# A nanobody against a clostridial recombinase domain

A tryptophan on a β-strand marked this site on a resolvase/invertase-type recombinase catalytic domain-containing protein from Clostridia. Around it lay a second strand, a loop and helices rich in charged residues. Nothing was measured at the bench: every structure and every effect on binding was computed.

Target sequence: MKRVWIYSRIANAENLNDVYLIGQERSLKKLAEQHCFSIVGYSRDIGSGLNLNRKGLKEIENAISVNAIDTVIVKDMSRIGRNVFDVLSLLRDWKEQGIELLTADEL

Starting nanobody: QVQLVESGGGLVQAGGSLRLSCAASGFTVEDNNMYWYRQAPGKEREWVAAIPDFDDSTEYADSVKGRFTISRDNAKNTVYLQMNSLKPEDTAVYYCYVFDDDPYWGQGTQVTVSA

A model of the two together, with the target as the first chain:
Amino acid sequence: MKRVWIYSRIANAENLNDVYLIGQERSLKKLAEQHCFSIVGYSRDIGSGLNLNRKGLKEIENAISVNAIDTVIVKDMSRIGRNVFDVLSLLRDWKEQGIELLTADEL
Amino acid sequence: QVQLVESGGGLVQAGGSLRLSCAASGFTVEDNNMYWYRQAPGKEREWVAAIPDFDDSTEYADSVKGRFTISRDNAKNTVYLQMNSLKPEDTAVYYCYVFDDDPYWGQGTQVTVSA
Repeated sequence: MKRVWIYSRIANAENLNDVYLIGQERSLKKLAEQHCFSIVGYSRDIGSGLNLNRKGLKEIENAISVNAIDTVIVKDMSRIGRNVFDVLSLLRDWKEQGIELLTADEL
Repeated sequence: QVQLVESGGGLVQAGGSLRLSCAASGFTVEDNNMYWYRQAPGKEREWVAAIPDFDDSTEYADSVKGRFTISRDNAKNTVYLQMNSLKPEDTAVYYCYVFDDDPYWGQGTQVTVSA
């Protein structure tokens, strides 16, 4: 059984930030439940994704460090970031720690 | 400065109940995802329950689902873990946890369930 973390990110949409973030979180929660995954936690970020120094991503790293999760679920790869090199490097580091990334399309 | 203080632990017989409290200061429990973890002797710390900041959609580890309930009282800035139908395997130190720019753990409260 996968122990999953749900991560959401949106570029700033002003007064609609909560609407879009909650929508992502609920959609990913439904997918995780359909696959009988164990949801451990949620985090979110508001920002363009130009770098990976974000509170929600730091929260994932902490969950990894305490062995709380083995899987991260996002809507798509762009939720992680907009710089392909930074994203691929992060995913390689996660894979080396036994952490799988899944996107909504793969589920 | 963020602080979490757990209380309510103790010795209880199997089948009994306990309610743990986590009094928070330096942040508001309403605005943060809040978690309970536990660590049994000789084992790694494991996640127990979560209550997200965006609704009351509580989540539980399979081993405690149906027996434990996480809740919060925003007026008291406190998170609770109601533990029912306790089993010897629930014996552990229970920790309240929040991530508010950094990880913060309480000092823990011991729960011991005797057969």

Residues were numbered sequentially along each chain, without an antibody numbering scheme. All substitutions were in the binder, and each mutant was compared with the parent sequence, meaning the best design up to that point.

## 1. E59->D

The E59->D mutant was predicted to bind less avidly than the parent sequence. In CDR2, the binder's E59 had formed a salt bridge with target K29, hydrogen-bonded to Y42 and rested on I39, despite the like charge of target E33 nearby. Aspartate, one methylene shorter, may have fallen short of these partners, although the mutant could not be placed reliably.

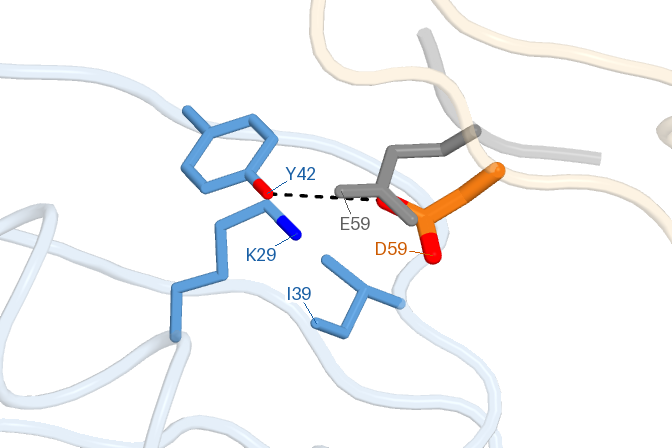
E59->D near target K29, I39 and Y42, with the old side chain gray, the new one orange and target residues blue. The close-ups each come from a single predicted structure, whose polar contacts are dashed; some don't hold up in repeat predictions, and the text doesn't count them.

## 2. Y35->M

For Y35->M, predicted binding was much higher. The CDR1 tyrosine had lain against target G41 and hydrogen-bonded to the target's E59. Methionine instead met target W5, V40 and A68, a nonpolar patch that plausibly suited a flexible, hydrophobic chain.

The whole pose shifted. Binder N33 gained contact with target W5 and G41 and took over the hydrogen bond to target E59, while binder W47 lost its hold on I39 and V40. Y35->M was carried forward.

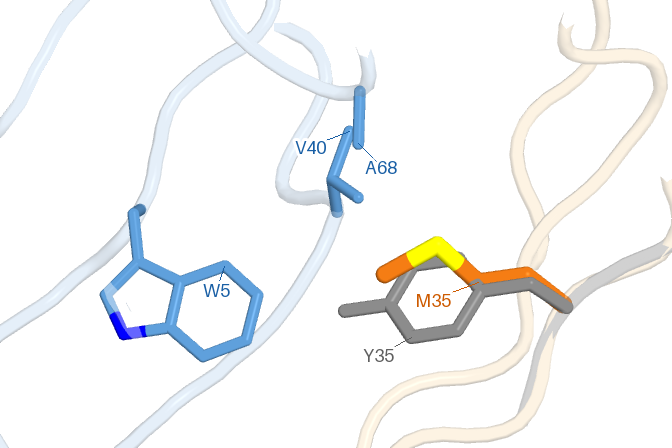
Y35->M with target W5, V40 and A68, the old binder superimposed on the new pose.

## 3. E59->M and Y97->G

The computed affinity of the E59->M, Y97->G mutant came out far behind that of the parent sequence. In the shifted pose, binder E59 had touched and hydrogen-bonded to target S38, and Y97 in CDR3 had covered target V66. Methionine removed the carboxylate and glycine the ring. No dependable pose emerged, and the two losses could not be separated.

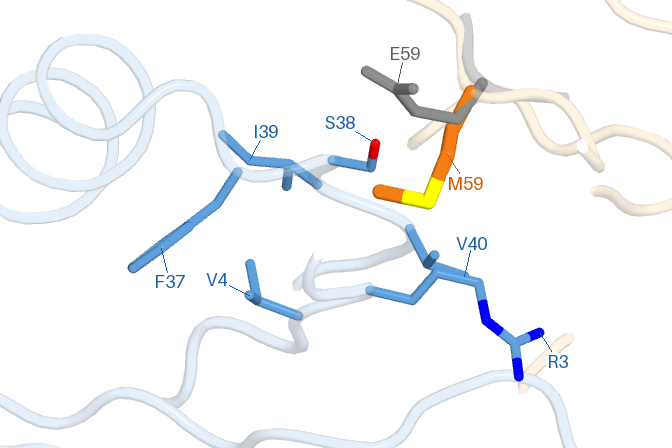
E59->M on the earlier design's pose, with target R3, V4 and F37 through V40.

## 4. N33->I

The binder carrying N33->I greatly underperformed the parent sequence in predicted binding. This CDR1 asparagine had fitted against target W5 and G41 while hydrogen-bonding to the target's Y42 backbone and E59. Isoleucine is branched and its side chain cannot form such bonds, so it probably left polar partners unsatisfied. Its binding mode remained uncertain.

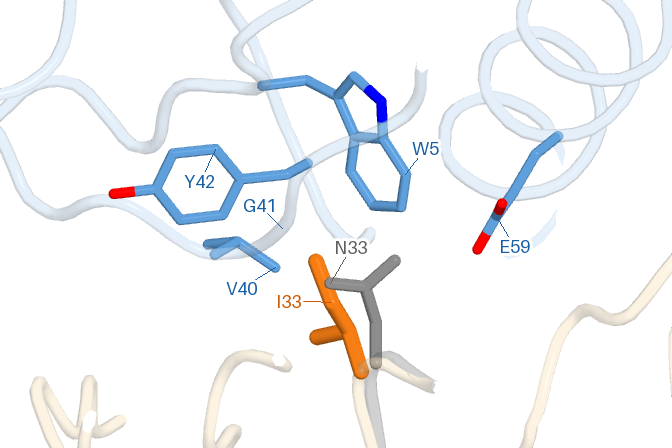
N33->I on the earlier design's pose, with target W5, V40, G41, Y42 and E59.

## 5. E59->D

E59->D, now alongside M35, seemed to hurt predicted binding severely. Yet the binder's aspartate touched and hydrogen-bonded to target S38 just as glutamate had. The contacts did not explain the loss.

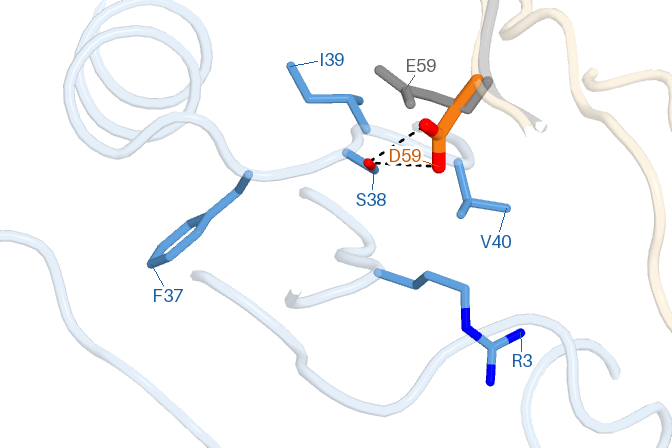
E59->D beside target R3 and F37 through V40.

## 6. D102->Q

The D102->Q mutant was expected to bind about as avidly as the parent sequence. The CDR3 aspartate had formed a salt bridge with target K58, whereas neutral glutamine found no lasting partner. The bridge was evidently dispensable, as ion pairs often are when water competes for both charges. The binder retained D102.

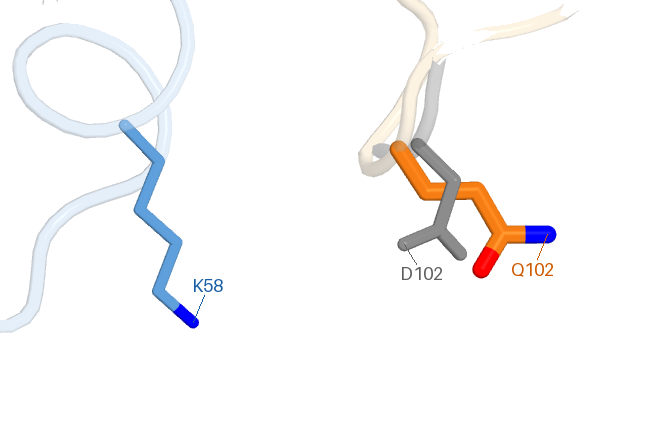
D102->Q opposite target K58.

## 7. A50->G, D53->G and S57->N

For A50->G, D53->G and S57->N together, modelled binding was lower. In CDR2, glycine at 50 gave up alanine's contact with target V40, and glycine at 53 lost a salt bridge to R44 and only grazed Y42. Serine at 57 had brushed target K29 and I39, asparagine only I39. Lost packing or a looser loop might have been responsible, but no single substitution could be blamed.

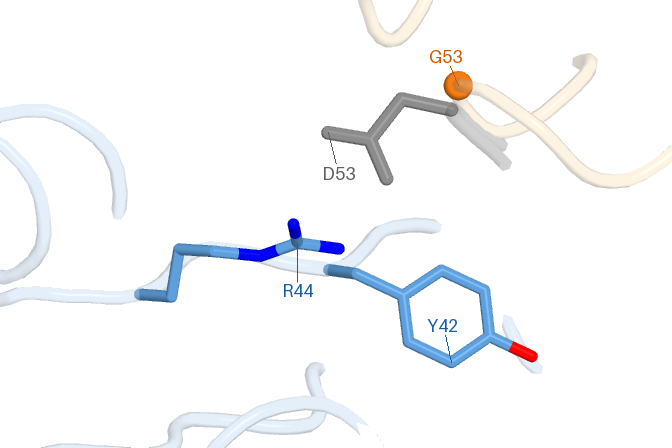
D53->G with target Y42 and R44.

## 8. A50->L

The predicted affinity of the A50->L mutant came out far behind, with no trustworthy pose. The binder's alanine had set its methyl group against target V40, and leucine was probably too bulky for that space. Taken with the preceding glycine mutant, this was consistent with room for a methyl group and little more.

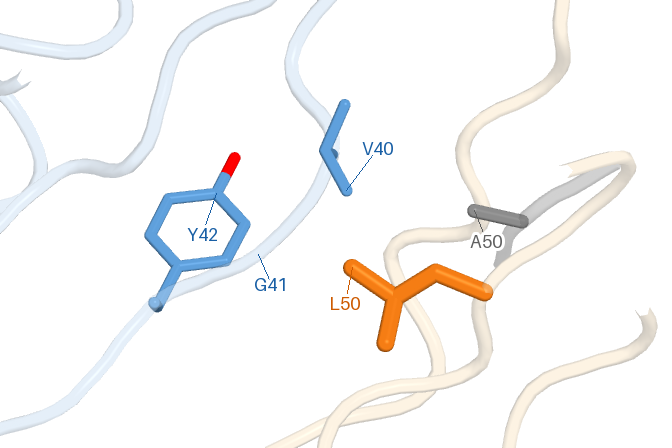
A50->L facing target V40, G41 and Y42.

## 9. P52->G

The binder carrying P52->G underperformed the parent sequence in predicted binding. The CDR2 proline had rested on target Y42, but glycine made only glancing contact with V40 and Y42, and binder M35 also lost touch with V40. The position appeared to need a side chain with enough surface to cover the target's strand.

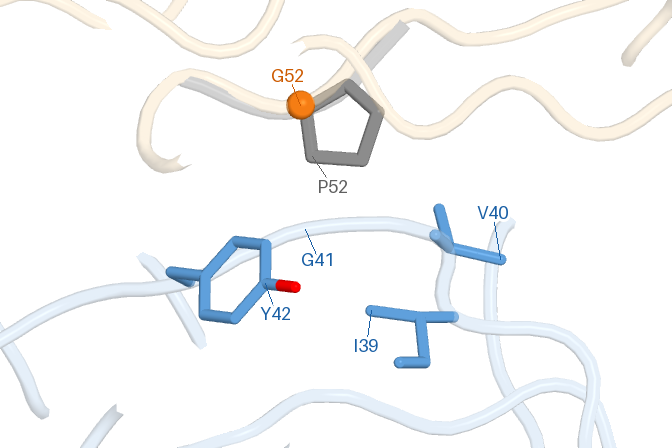
P52->G alongside target I39 through Y42.

## 10. D53->F

D53->F seemed not to matter for computed binding. The binder exchanged its salt bridge with target R44 for phenylalanine packing against Y42, and its W47 regained contact with target V40. Either the gains offset the loss or none of these contacts counted for much. The substitution was not adopted.

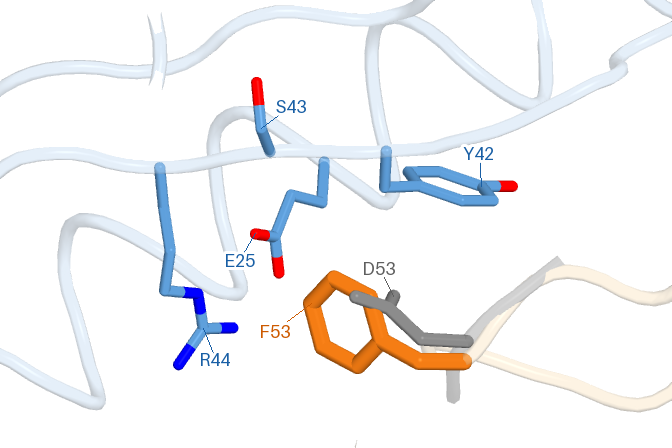
D53->F near target E25, Y42, S43 and R44.

## 11. F54->M

The F54->M mutant was predicted to bind more avidly than the parent sequence. In the shifted pose, this CDR2 phenylalanine had scarcely reached target R26. Methionine settled against E25, R26 and Y42, presumably because it could bend along the aliphatic stems of the charged residues where a rigid ring could not. Although binder M35 lost contact with target W5, F54->M was carried forward.

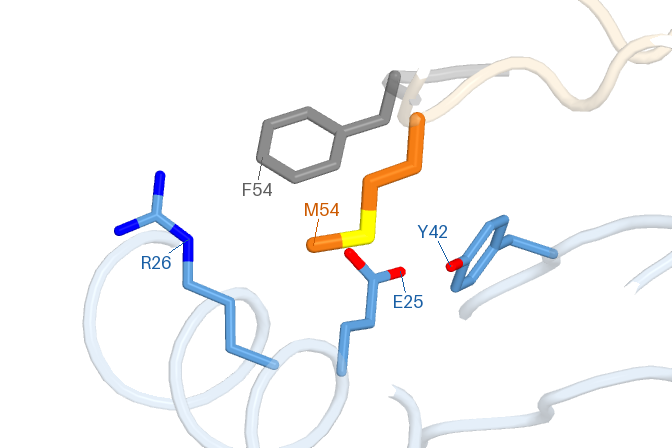
F54->M among target E25, R26 and Y42.

## 12. F99->N

For F99->N, predicted binding was much lower. The CDR3 phenylalanine had spread across K58, E59 and N62 on a target helix. Even charged and polar residues offer methylene groups for a ring to lie on, and the small, polar asparagine probably could not cover them. The mutant yielded no reliable pose.

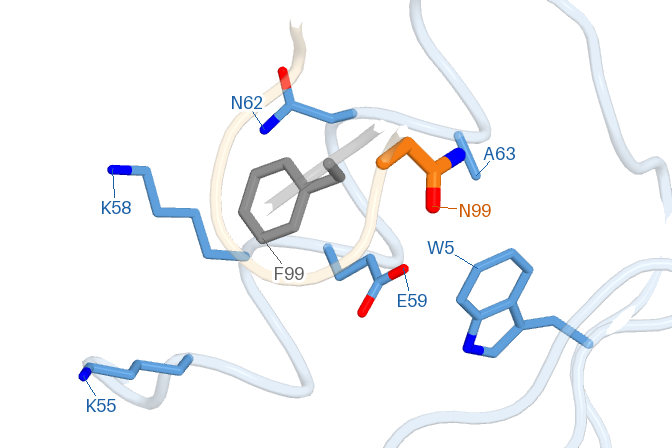
F99->N on the earlier design's pose, with target W5, K55, K58, E59, N62 and A63.

## 13. F99->D

The modelled affinity of the F99->D mutant came out far behind, again without a credible pose. Aspartate might have paired with target K55 or K58, but it sacrificed the ring and risked repulsion from target E59. Since neutral asparagine had also fared badly, lost packing was the simpler explanation for both.

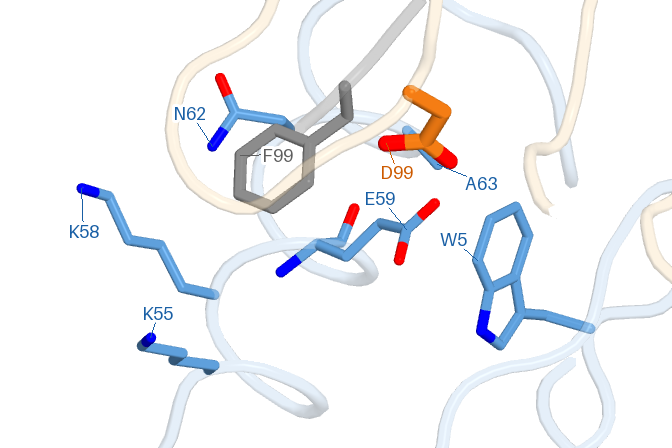
F99->D on the earlier design's pose, near target W5, K55, K58, E59, N62 and A63.

## 14. D56->G and D101->W

The binder carrying D56->G and D101->W outperformed the parent sequence in predicted binding. Position 56 in CDR2 had no persistent target contact before or after. In CDR3, D101 had packed and formed a salt bridge with target K55, and its backbone had hydrogen-bonded to K58. Tryptophan lay against R54, K55 and K58, whose long cationic side chains are natural partners for an indole ring.

Binder D100 took up the bridge to target K55, D102 lost its bridge to K58, and P52 gained contact with G41. Tryptophan offered the more visible explanation, but an effect of glycine on CDR2 could not be excluded. Both substitutions were carried forward.

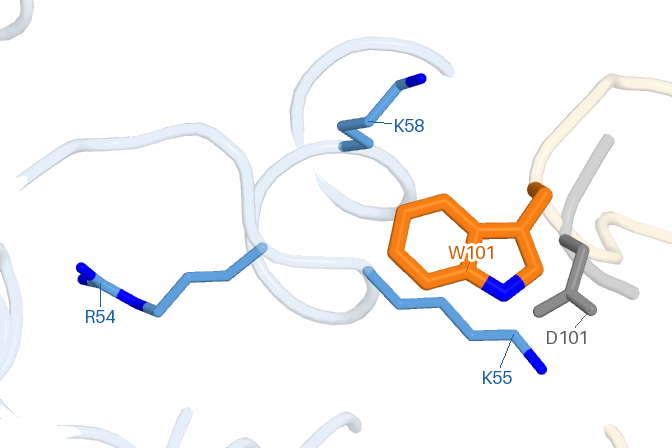
D101->W with target R54, K55 and K58.

## 15. E59->D

E59->D in this updated parent sequence seemed to hurt predicted binding badly. As before, binder aspartate preserved the packing and hydrogen bond with target S38, and the contacts left the penalty unexplained.

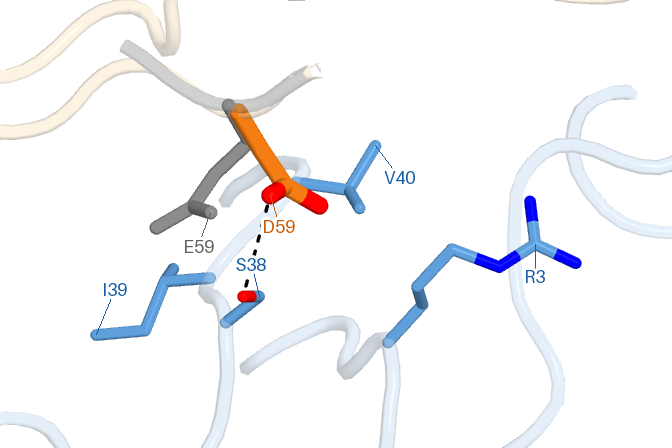
E59->D next to target R3, S38, I39 and V40.

## 16. P52->H, D53->G and E59->D

The P52->H, D53->G, E59->D mutant was predicted to bind more avidly than the parent sequence. Binder P52 had rested on target V40, G41 and Y42. Histidine packed against I39 and Y42 and hydrogen-bonded to the backbone of I39 and V40, which proline could not do. Glycine at 53 surrendered the bridge to target R44. Binder D59 traded the hydrogen bond with S38 for one to the I39 backbone and touched both residues.

In the framework, binder Y37 gained contact with target A68, and W47 with S38 and V40. Binder N33 lost its packing on W5 and G41, and M35 on A68. Since E59->D alone had always lowered predicted binding, the remodelled CDR2 may have created a setting that accommodated it. No substitution could be credited individually, and all three were kept.

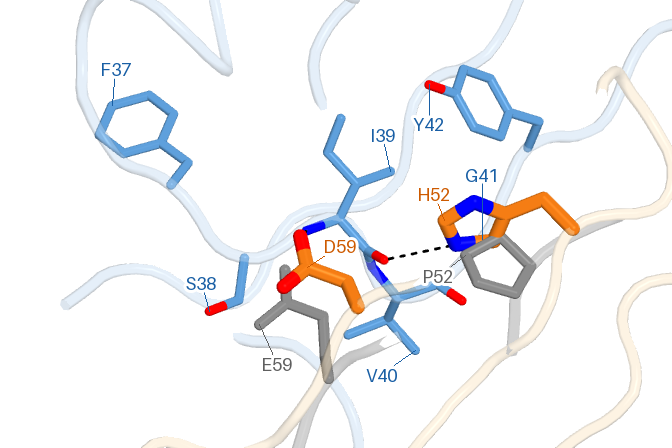
P52->H and E59->D along target F37 through Y42.

## The resulting design

The last mutant was the best overall, with a confidently modelled interface and predicted binding far above that of the starting nanobody. It carried Y35->M, P52->H, D53->G, F54->M, D56->G, E59->D and D101->W.

Final sequence: QVQLVESGGGLVQAGGSLRLSCAASGFTVEDNNMMWYRQAPGKEREWVAAIHGMDGSTDYADSVKGRFTISRDNAKNTVYLQMNSLKPEDTAVYYCYVFDWDPYWGQGTQVTVSA

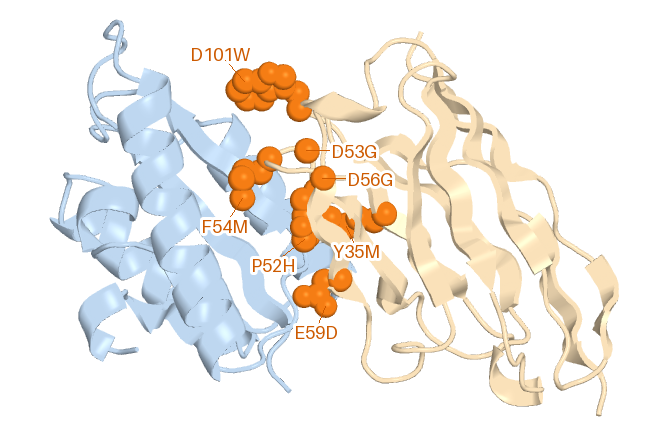
The final complex, with the target pale blue, the binder pale orange and side chains that differ from the start shown as orange spheres.

## What the target wanted from a binder

The predictions favored flexible nonpolar side chains at two binder positions: methionine at 35 against target W5 and V40, and methionine at 54 against E25 and Y42. They favored aromatic rings at 99 and, in a paired substitution, at 101, covering the target's R54, K55, K58, E59 and N62. Along the target's I39 to Y42 stretch they favored backbone hydrogen bonds, from binder N33 and from H52 and D59 introduced together with G53, with a small alanine retained at 50.

The salt bridges from binder positions 53 and 102 appeared expendable. The predictions argued against isoleucine at 33, leucine at 50, glycine at 52, small polar residues at 99, and shortening the binder's E59 without accompanying changes in CDR2.